# Nanobody substitutions against a sigma factor-like protein

The target is a sigma factor-like helix-turn-helix DNA-binding protein from *Micromonospora violae*.

Target sequence: MDQNLRVLRPDDTTELHVALLQALATLPVRDQAIVVLRHWEDQSVEAVASTLDISVSVVKMQNARALTKLRTLLGQDFVRI

Starting nanobody, numbered sequentially along the chain: QVQLVETGGGLVQAGGSLRLSCATSGFTIDFYILGWYRQAPGKERELVASISPGGSTKYADSVKGRFTISRDNAKNTISLEMNSLKPDDTAVYYCNIRNPFDPGNSNWGQGTQVTVSS

Backbone model:
Amino acid sequence: MDQNLRVLRPDDTTELHVALLQALATLPVRDQAIVVLRHWEDQSVEAVASTLDISVSVVKMQNARALTKLRTLLGQDFVRI
Amino acid sequence: QVQLVETGGGLVQAGGSLRLSCATSGFTIDFYILGWYRQAPGKERELVASISPGGSTKYADSVKGRFTISRDNAKNTISLEMNSLKPDDTAVYYCNIRNPFDPGNSNWGQGTQVTVSS
């Protein structure tokens, strides 16, 4: 297999997963809910908006803000797990 | 060292069943979106089923009710139970893993052939 992802050892992955969970916990509660529903549950922006009773534009804006914060906290390796 | 290895393909008669398995190594699958894709000759690779880190599933319309995707994080495996197989399901099936926070960042297995005869 040609490696399109950076090769990670199991213990490297475990530390990144813990750091991800810790970083998620620092976000505002709605941002956490949005990130979890969008990316952990793989729900559409529309489904998340309906579930949280907020607009699609708010979901998009707060999702982008949350991802920016997570990248700041976790660095470049966040996107390469 | 990231490896995805598909097994369980083969020749089966229409109406039959197969179970595909994808063994992963070099990483833990817990926080990834996992999927099965297929490609028939002369056609584009298409999503068959995916499962999110939280356990939410998506299926192609053509396989809903017949196929079931599952993950076993402890065993680092992804499975696809295929029932009521049709000749149109004939394809090479690929296991896929992708970063839920960067969908373009993904890895693929080498594929396993599934052939469904009339």

All structures here are computed, and every gain, loss or tie in binding is a prediction rather than a measurement.

## Thr28Tyr + Phe31Leu + Ser56Leu

The first variant changes two residues in the nanobody's CDR1 loop and one in CDR2. The starting design has no reliable placement on the target, so their contacts are unknown. Given these substitutions, predicted binding drops. The variant cannot be placed either, which leaves the drop unexplained, and the starting design is kept.

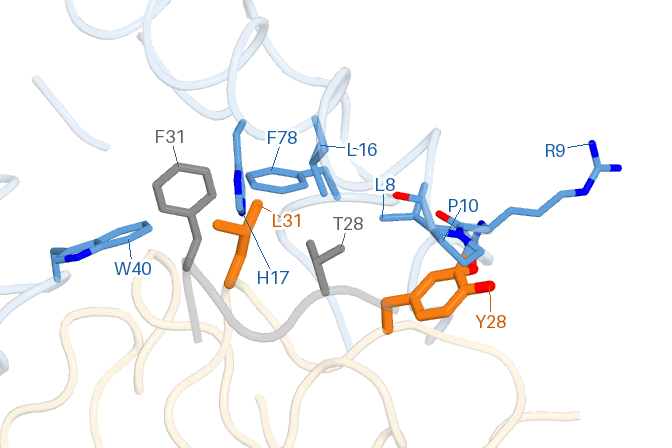
Phe31Leu and Thr28Tyr near the target's Pro10, Leu16, His17 and Trp40, with old side chains gray, new ones orange and target residues blue. In every panel, a dashed line is a polar contact in that particular model; a bond that most other predictions lack is treated as absent in the text.

## Thr28Ser + Ser52Glu + Phe101Leu

One residue changes in each CDR, again with no known partners. The variant's computed affinity comes out behind that of the starting design. It adds a negative charge and removes an aromatic ring, but without a trustworthy complex neither can be blamed.

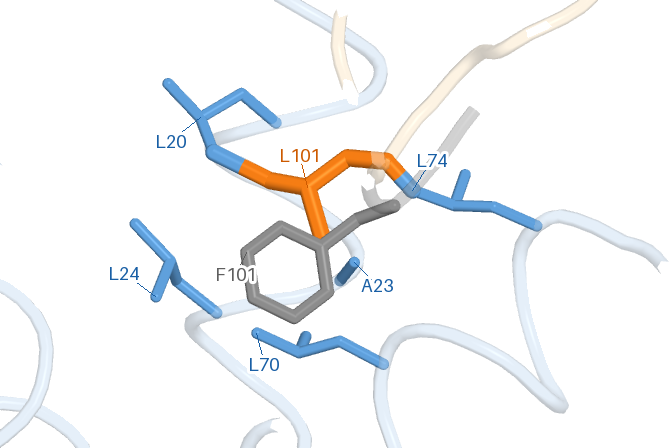
Phe101Leu near the target's Leu20, Leu24 and Leu70, with the old binder laid onto the new pose.

## Ser106Tyr

A small CDR3 serine with no established contacts becomes a large aromatic residue. With Ser106Tyr, the binder is predicted to hold the target about as tightly as before. Its placement remains uncertain, and the substitution is not carried forward.

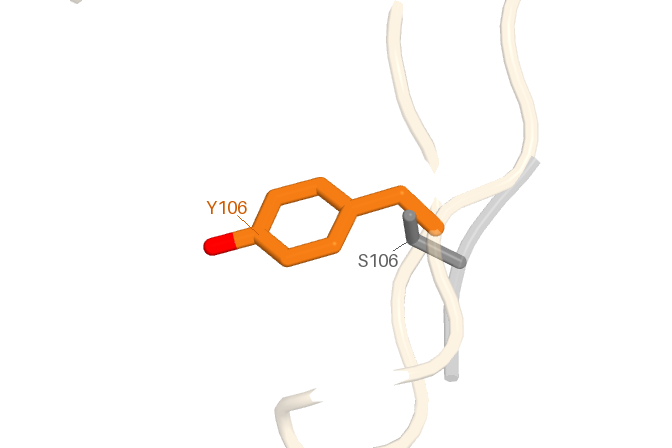
Ser106Tyr, with the old binder laid onto the new pose and no target residue close enough to draw.

## Arg98Ser + Phe101Leu + Asn105Thr

These three CDR3 residues also lack assigned partners. The variant is expected to lose affinity and still finds no convincing position. Both weaker variants with Phe101Leu carry other changes, so they only hint that the ring matters. The starting design stays.

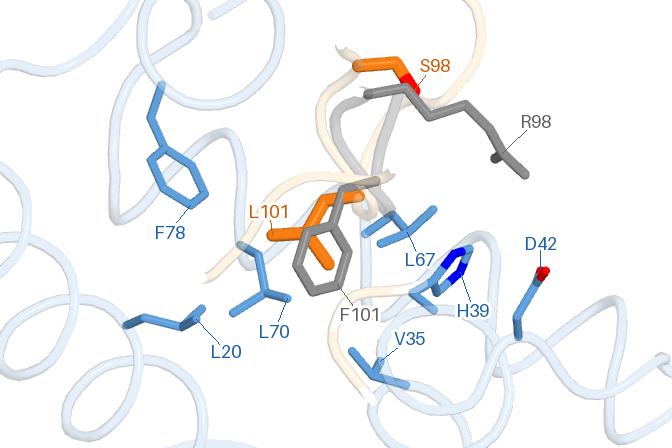
Phe101Leu and Arg98Ser near the target's Leu20, His39, Asp42 and Phe78.

## Ile33His + Pro100Ile + Asn105Ile

CDR1 receives a polar ring and CDR3 two branched hydrophobic residues, all at positions without known contacts. The binder bearing them is predicted to stick far better than the starting design and becomes the best design so far.

A well-defined complex now emerges. The binder's His33 hydrogen bonds to the backbone of target His39 and rests against target Asp42. Binder Ile100 lies against the target's His39, Trp40 and Ile81 and forms a backbone hydrogen bond with Ile81, while binder Ile105 meets the target's Arg6, Leu8 and Val79. Histidine can make a hydrogen bond that isoleucine's side chain cannot, and replacing proline frees a backbone NH. Either may help, but the three substitutions share the credit.

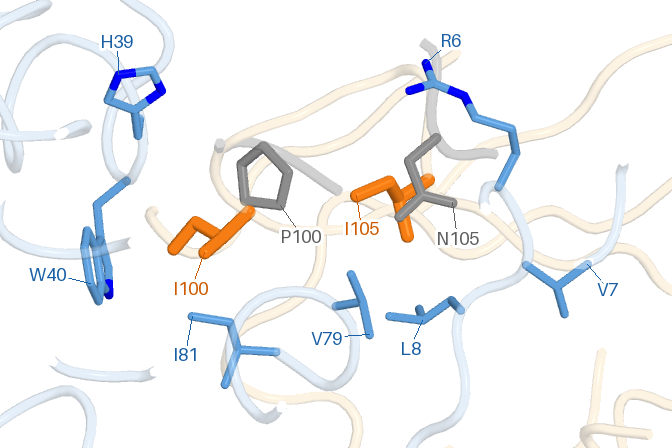
Asn105Ile and Pro100Ile near the target's Arg6, Leu8, His39, Trp40, Val79 and Ile81.

## His33Tyr + Lys58His + Arg98Ser

Binder His33 bonds to the backbone of target His39, binder Lys58 forms a salt bridge with target Asp42, and binder Arg98 only grazes target Leu8. With all three replaced, modelled binding drops steeply, and the variant is set aside. The complex is no longer well defined. Plausibly, tyrosine is too long to reproduce histidine's bond, and losing two positive charges weakens attraction to the target's Asp42.

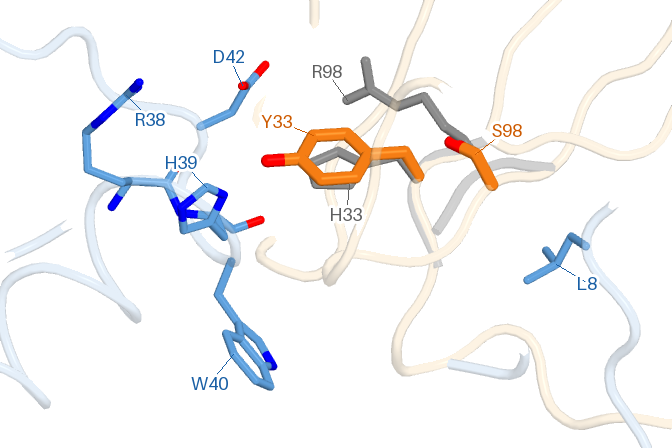
His33Tyr and Arg98Ser near the target's Leu8, His39 and Asp42, with the variant laid onto the earlier design's pose.

## Phe27Gly + Phe31Tyr + Leu34Ala

In CDR1, Phe27 touches target Pro10, Phe31 touches target His17 and Leu20, and Leu34 has no consistent partner. Set against the best design so far, this variant's predicted affinity comes out ahead, and all three substitutions are kept.

The binder shifts position. Its Tyr31 lies against the target's Leu16, Leu20, Trp40 and Ile81 and hydrogen bonds to target His17, including its backbone. Binder Arg98 gains a salt bridge with target Asp42, binder Ser52 reaches target Glu41, and the backbone of binder Ile100 bonds to target His39. Contacts with the target's Pro10 are lost, as are those of binder Tyr32. Tyrosine's combination of ring and hydroxyl seems to suit this spot, though trimming positions 27 and 34 may be what permits the shift.

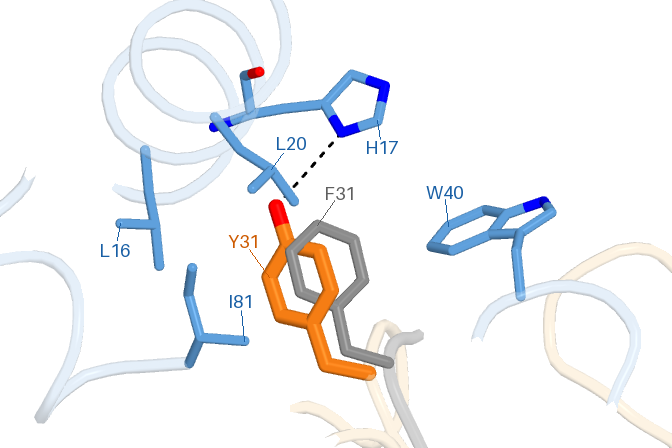
Phe31Tyr near the target's Leu16, His17, Leu20, Trp40 and Ile81, with the old binder laid onto the new pose.

## Ser52Gln + Gly54Tyr + Ile100Val

The binder's Ser52 and Gly54 both hydrogen bond to the backbone of target Trp40, and its Ile100 touches target His39 and Ile81. With these substitutions, the binder appears in the model to bind less tightly, so they are dropped.

All three new residues touch target Trp40, but both bonds to its backbone disappear. So do position 100's contact with target Ile81 and the salt bridge from binder Lys58. Added bulk in CDR2 apparently makes a poor trade for close hydrogen bonding.

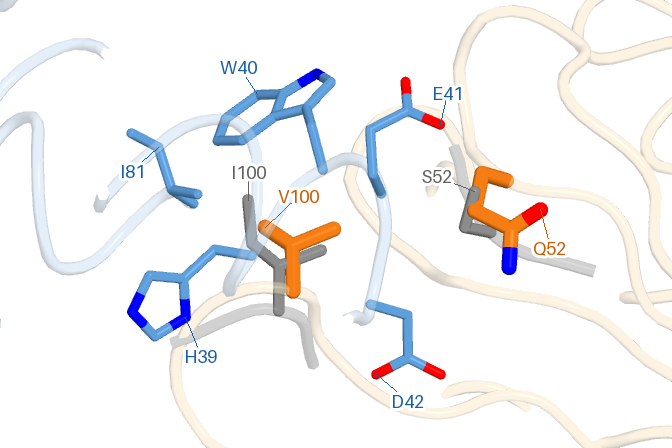
Ile100Val and Ser52Gln near the target's His39, Trp40, Glu41 and Ile81.

## Tyr31Met + His33Lys + Ser52Phe

The binder's Tyr31, His33 and Ser52 hydrogen bond to the target's His17, His39 and Trp40, respectively. The variant is expected to lose much of its affinity and is discarded. It has no dependable placement, probably because three polar anchors are disturbed at once: methionine and phenylalanine lack hydroxyls, and lysine has a different reach from histidine.

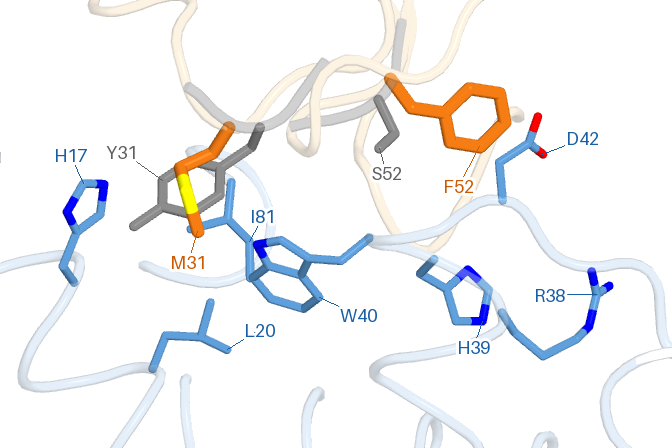
Tyr31Met and Ser52Phe near the target's His17, Leu20, His39 and Trp40.

## Pro53Leu

Pro53, in CDR2, rests against target Trp40. The binder bearing leucine here is predicted to stick better and becomes the best design so far.

Leu53 keeps that contact and adds a backbone hydrogen bond with the same tryptophan. Leucine has the backbone NH that proline lacks, a likely source of the gain. The binder's His33 and Phe101 also come against target Trp40, while its Tyr31 leaves that residue. Binder Lys58 loses its bonds to target Asp42, so that pairing seems dispensable.

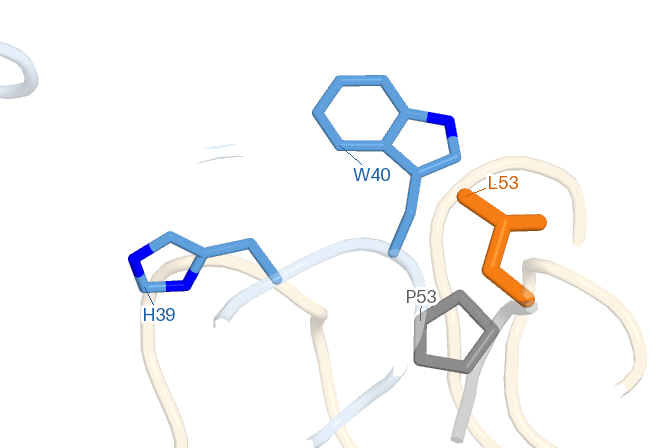
Pro53Leu beside the target's His39 and Trp40.

## Tyr32Asn

Tyr32, in CDR1, makes no lasting contact with the target. Given Tyr32Asn, computed binding falls sharply, and tyrosine stays. Asn32 has no lasting contact either, yet the binder docks differently. Direct contacts do not explain this; the ring may support the shape of the binding loops.

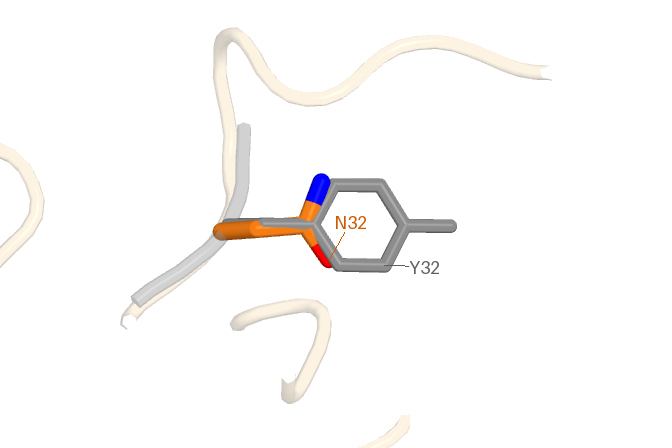
Tyr32Asn, with the old binder laid onto the new pose and no target residue close enough to draw.

## Leu53Lys + Arg98Tyr + Ile100Leu

Binder Leu53 engages target Trp40, binder Arg98 pairs with target Asp42, and binder Ile100 sits against target His39 and Trp40. The variant's predicted affinity comes out far behind that of the best design so far, which is retained. No reliable complex remains. Losing the salt bridge while altering two hydrophobic contacts could account for this, although the effects cannot be separated.

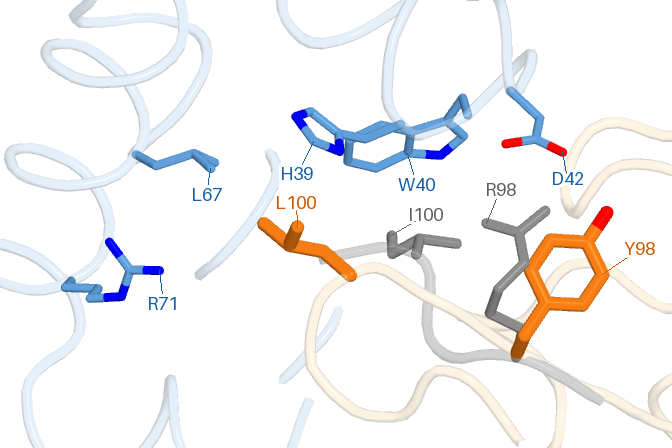
Ile100Leu and Arg98Tyr near the target's His39, Trp40 and Asp42, with the variant laid onto the earlier design's pose.

## Ile29Met + Asp30Glu + Tyr32Ser

Of these CDR1 residues, only Asp30 reaches the target, brushing Thr13. With the three substitutions, the binder is modelled as binding much less tightly, and none is kept. It adopts another orientation, in which its Glu30 touches target Leu16. This echoes Tyr32Asn and fits a structural role for the tyrosine, though the other changes may contribute.

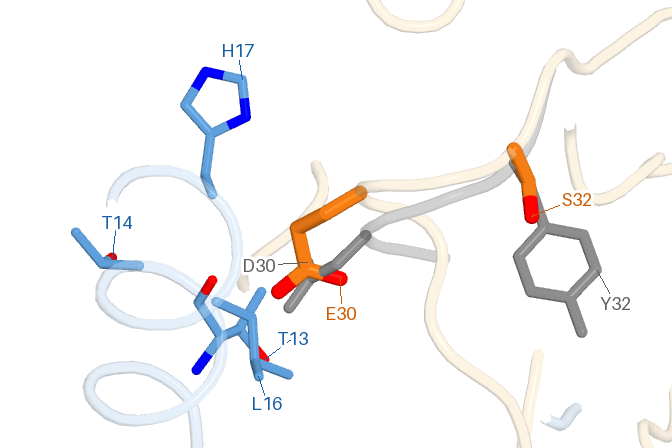
Asp30Glu and Tyr32Ser near the target's Thr13, Leu16 and His17, with the old binder laid onto the new pose.

## His33Tyr + Gly54Phe + Arg98Asn

The binder's His33 and Gly54 bond to the target backbone at His39 and Trp40, and its Arg98 pairs with target Asp42. The variant is expected to suffer a large loss of affinity and is not taken forward. Its position becomes uncertain. Two bulky rings may crowd the backbone bonds, and neutral asparagine cannot form a salt bridge.

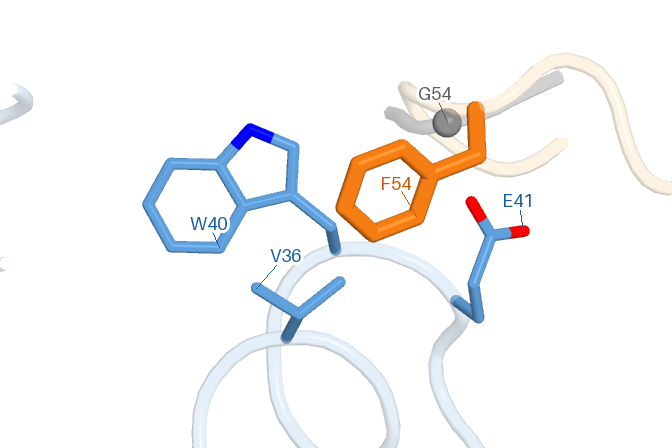
Gly54Phe near the target's Val36, Trp40 and Glu41, with the variant laid onto the earlier design's pose.

## Tyr31His

Binder Tyr31 now lies against the target's Leu16, Leu20 and Ile81. The binder bearing histidine here is predicted to stick worse than the best design so far, so tyrosine is retained. His31 keeps only the contact with target Ile81. Its smaller, more polar ring seems unable to cover the two helical leucines.

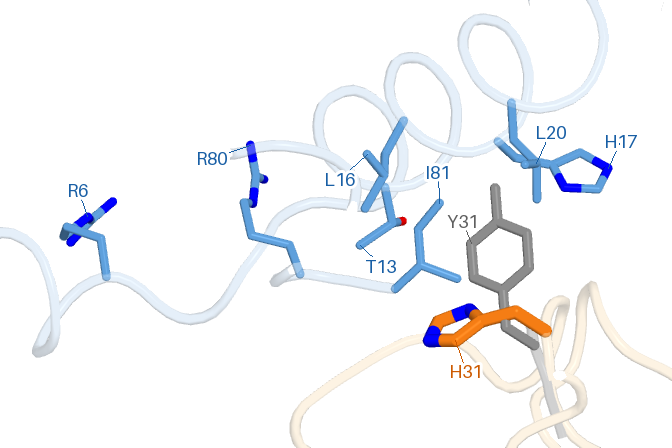
Tyr31His near the target's Leu16, His17, Leu20 and Ile81.

## His33Ile + Ile100Pro + Gly104Asp

Two substitutions restore starting residues. The binder's His33 and Ile100 both engage target His39 and Trp40, while its Gly104 has no regular partner. Given these changes, predicted binding drops heavily, and the variant is set aside.

The binder shifts, and its Ile33 touches only target Asp42. Binder Pro100 still bonds to target His39, but positions 33, 100 and 101 all lose target Trp40, and binder Tyr31 loses target Leu20. Binder Lys58 regains its salt bridge without rescuing the variant. This supports a role for His33 and Ile100, although the new Asp104, which makes no stable contact, may also matter.

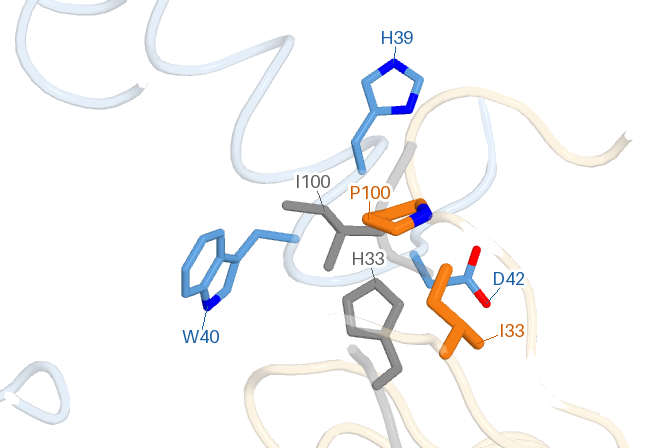
His33Ile and Ile100Pro near the target's His39, Trp40 and Asp42.

## The resulting design

The best design overall carries Phe27Gly + Phe31Tyr + Ile33His + Leu34Ala + Pro53Leu + Pro100Ile + Asn105Ile. It is predicted to bind far better than the start, through a confidently modelled interface.

Final sequence: QVQLVETGGGLVQAGGSLRLSCATSGGTIDYYHAGWYRQAPGKERELVASISLGGSTKYADSVKGRFTISRDNAKNTISLEMNSLKPDDTAVYYCNIRNIFDPGISNWGQGTQVTVSS

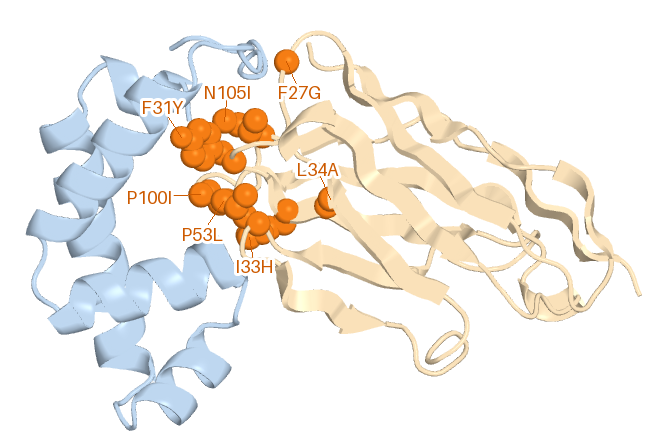
The whole final complex, with the target pale blue, the binder pale orange and side chains that differ from the start as orange spheres.

## What this target wants from a binder

The predictions favor close pairing with the target's stretch from His39 to Asp42. Histidine at binder position 33 bonds to the backbone of target His39. In CDR2, a small Ser52, a hydrophobic Leu53 with a free backbone NH, and Gly54 all bond to the backbone of target Trp40. The binder's Ser52 and Ser56 hydrogen bond to target Glu41, and its positive Arg98 pairs with target Asp42.

They also favor hydrophobic cover alongside these bonds. Binder Tyr31 spans the target's Leu16, Leu20 and Ile81, and binder Ile100 lies against target His39 and Trp40. Binder Phe101 sits among the target's Leu20, His39, Trp40, Leu67, Phe78 and Ile81, while neighboring Asn99 bonds to the backbone of target Ile81.

Single substitutions argue against histidine at binder position 31, asparagine at 32 and proline at 53, so Tyr32 is worth keeping even without a steady contact. Combined substitutions suggest, less firmly, avoiding bulk at 52 and 54, proline at 100, and replacement of His33, Arg98 or Phe101.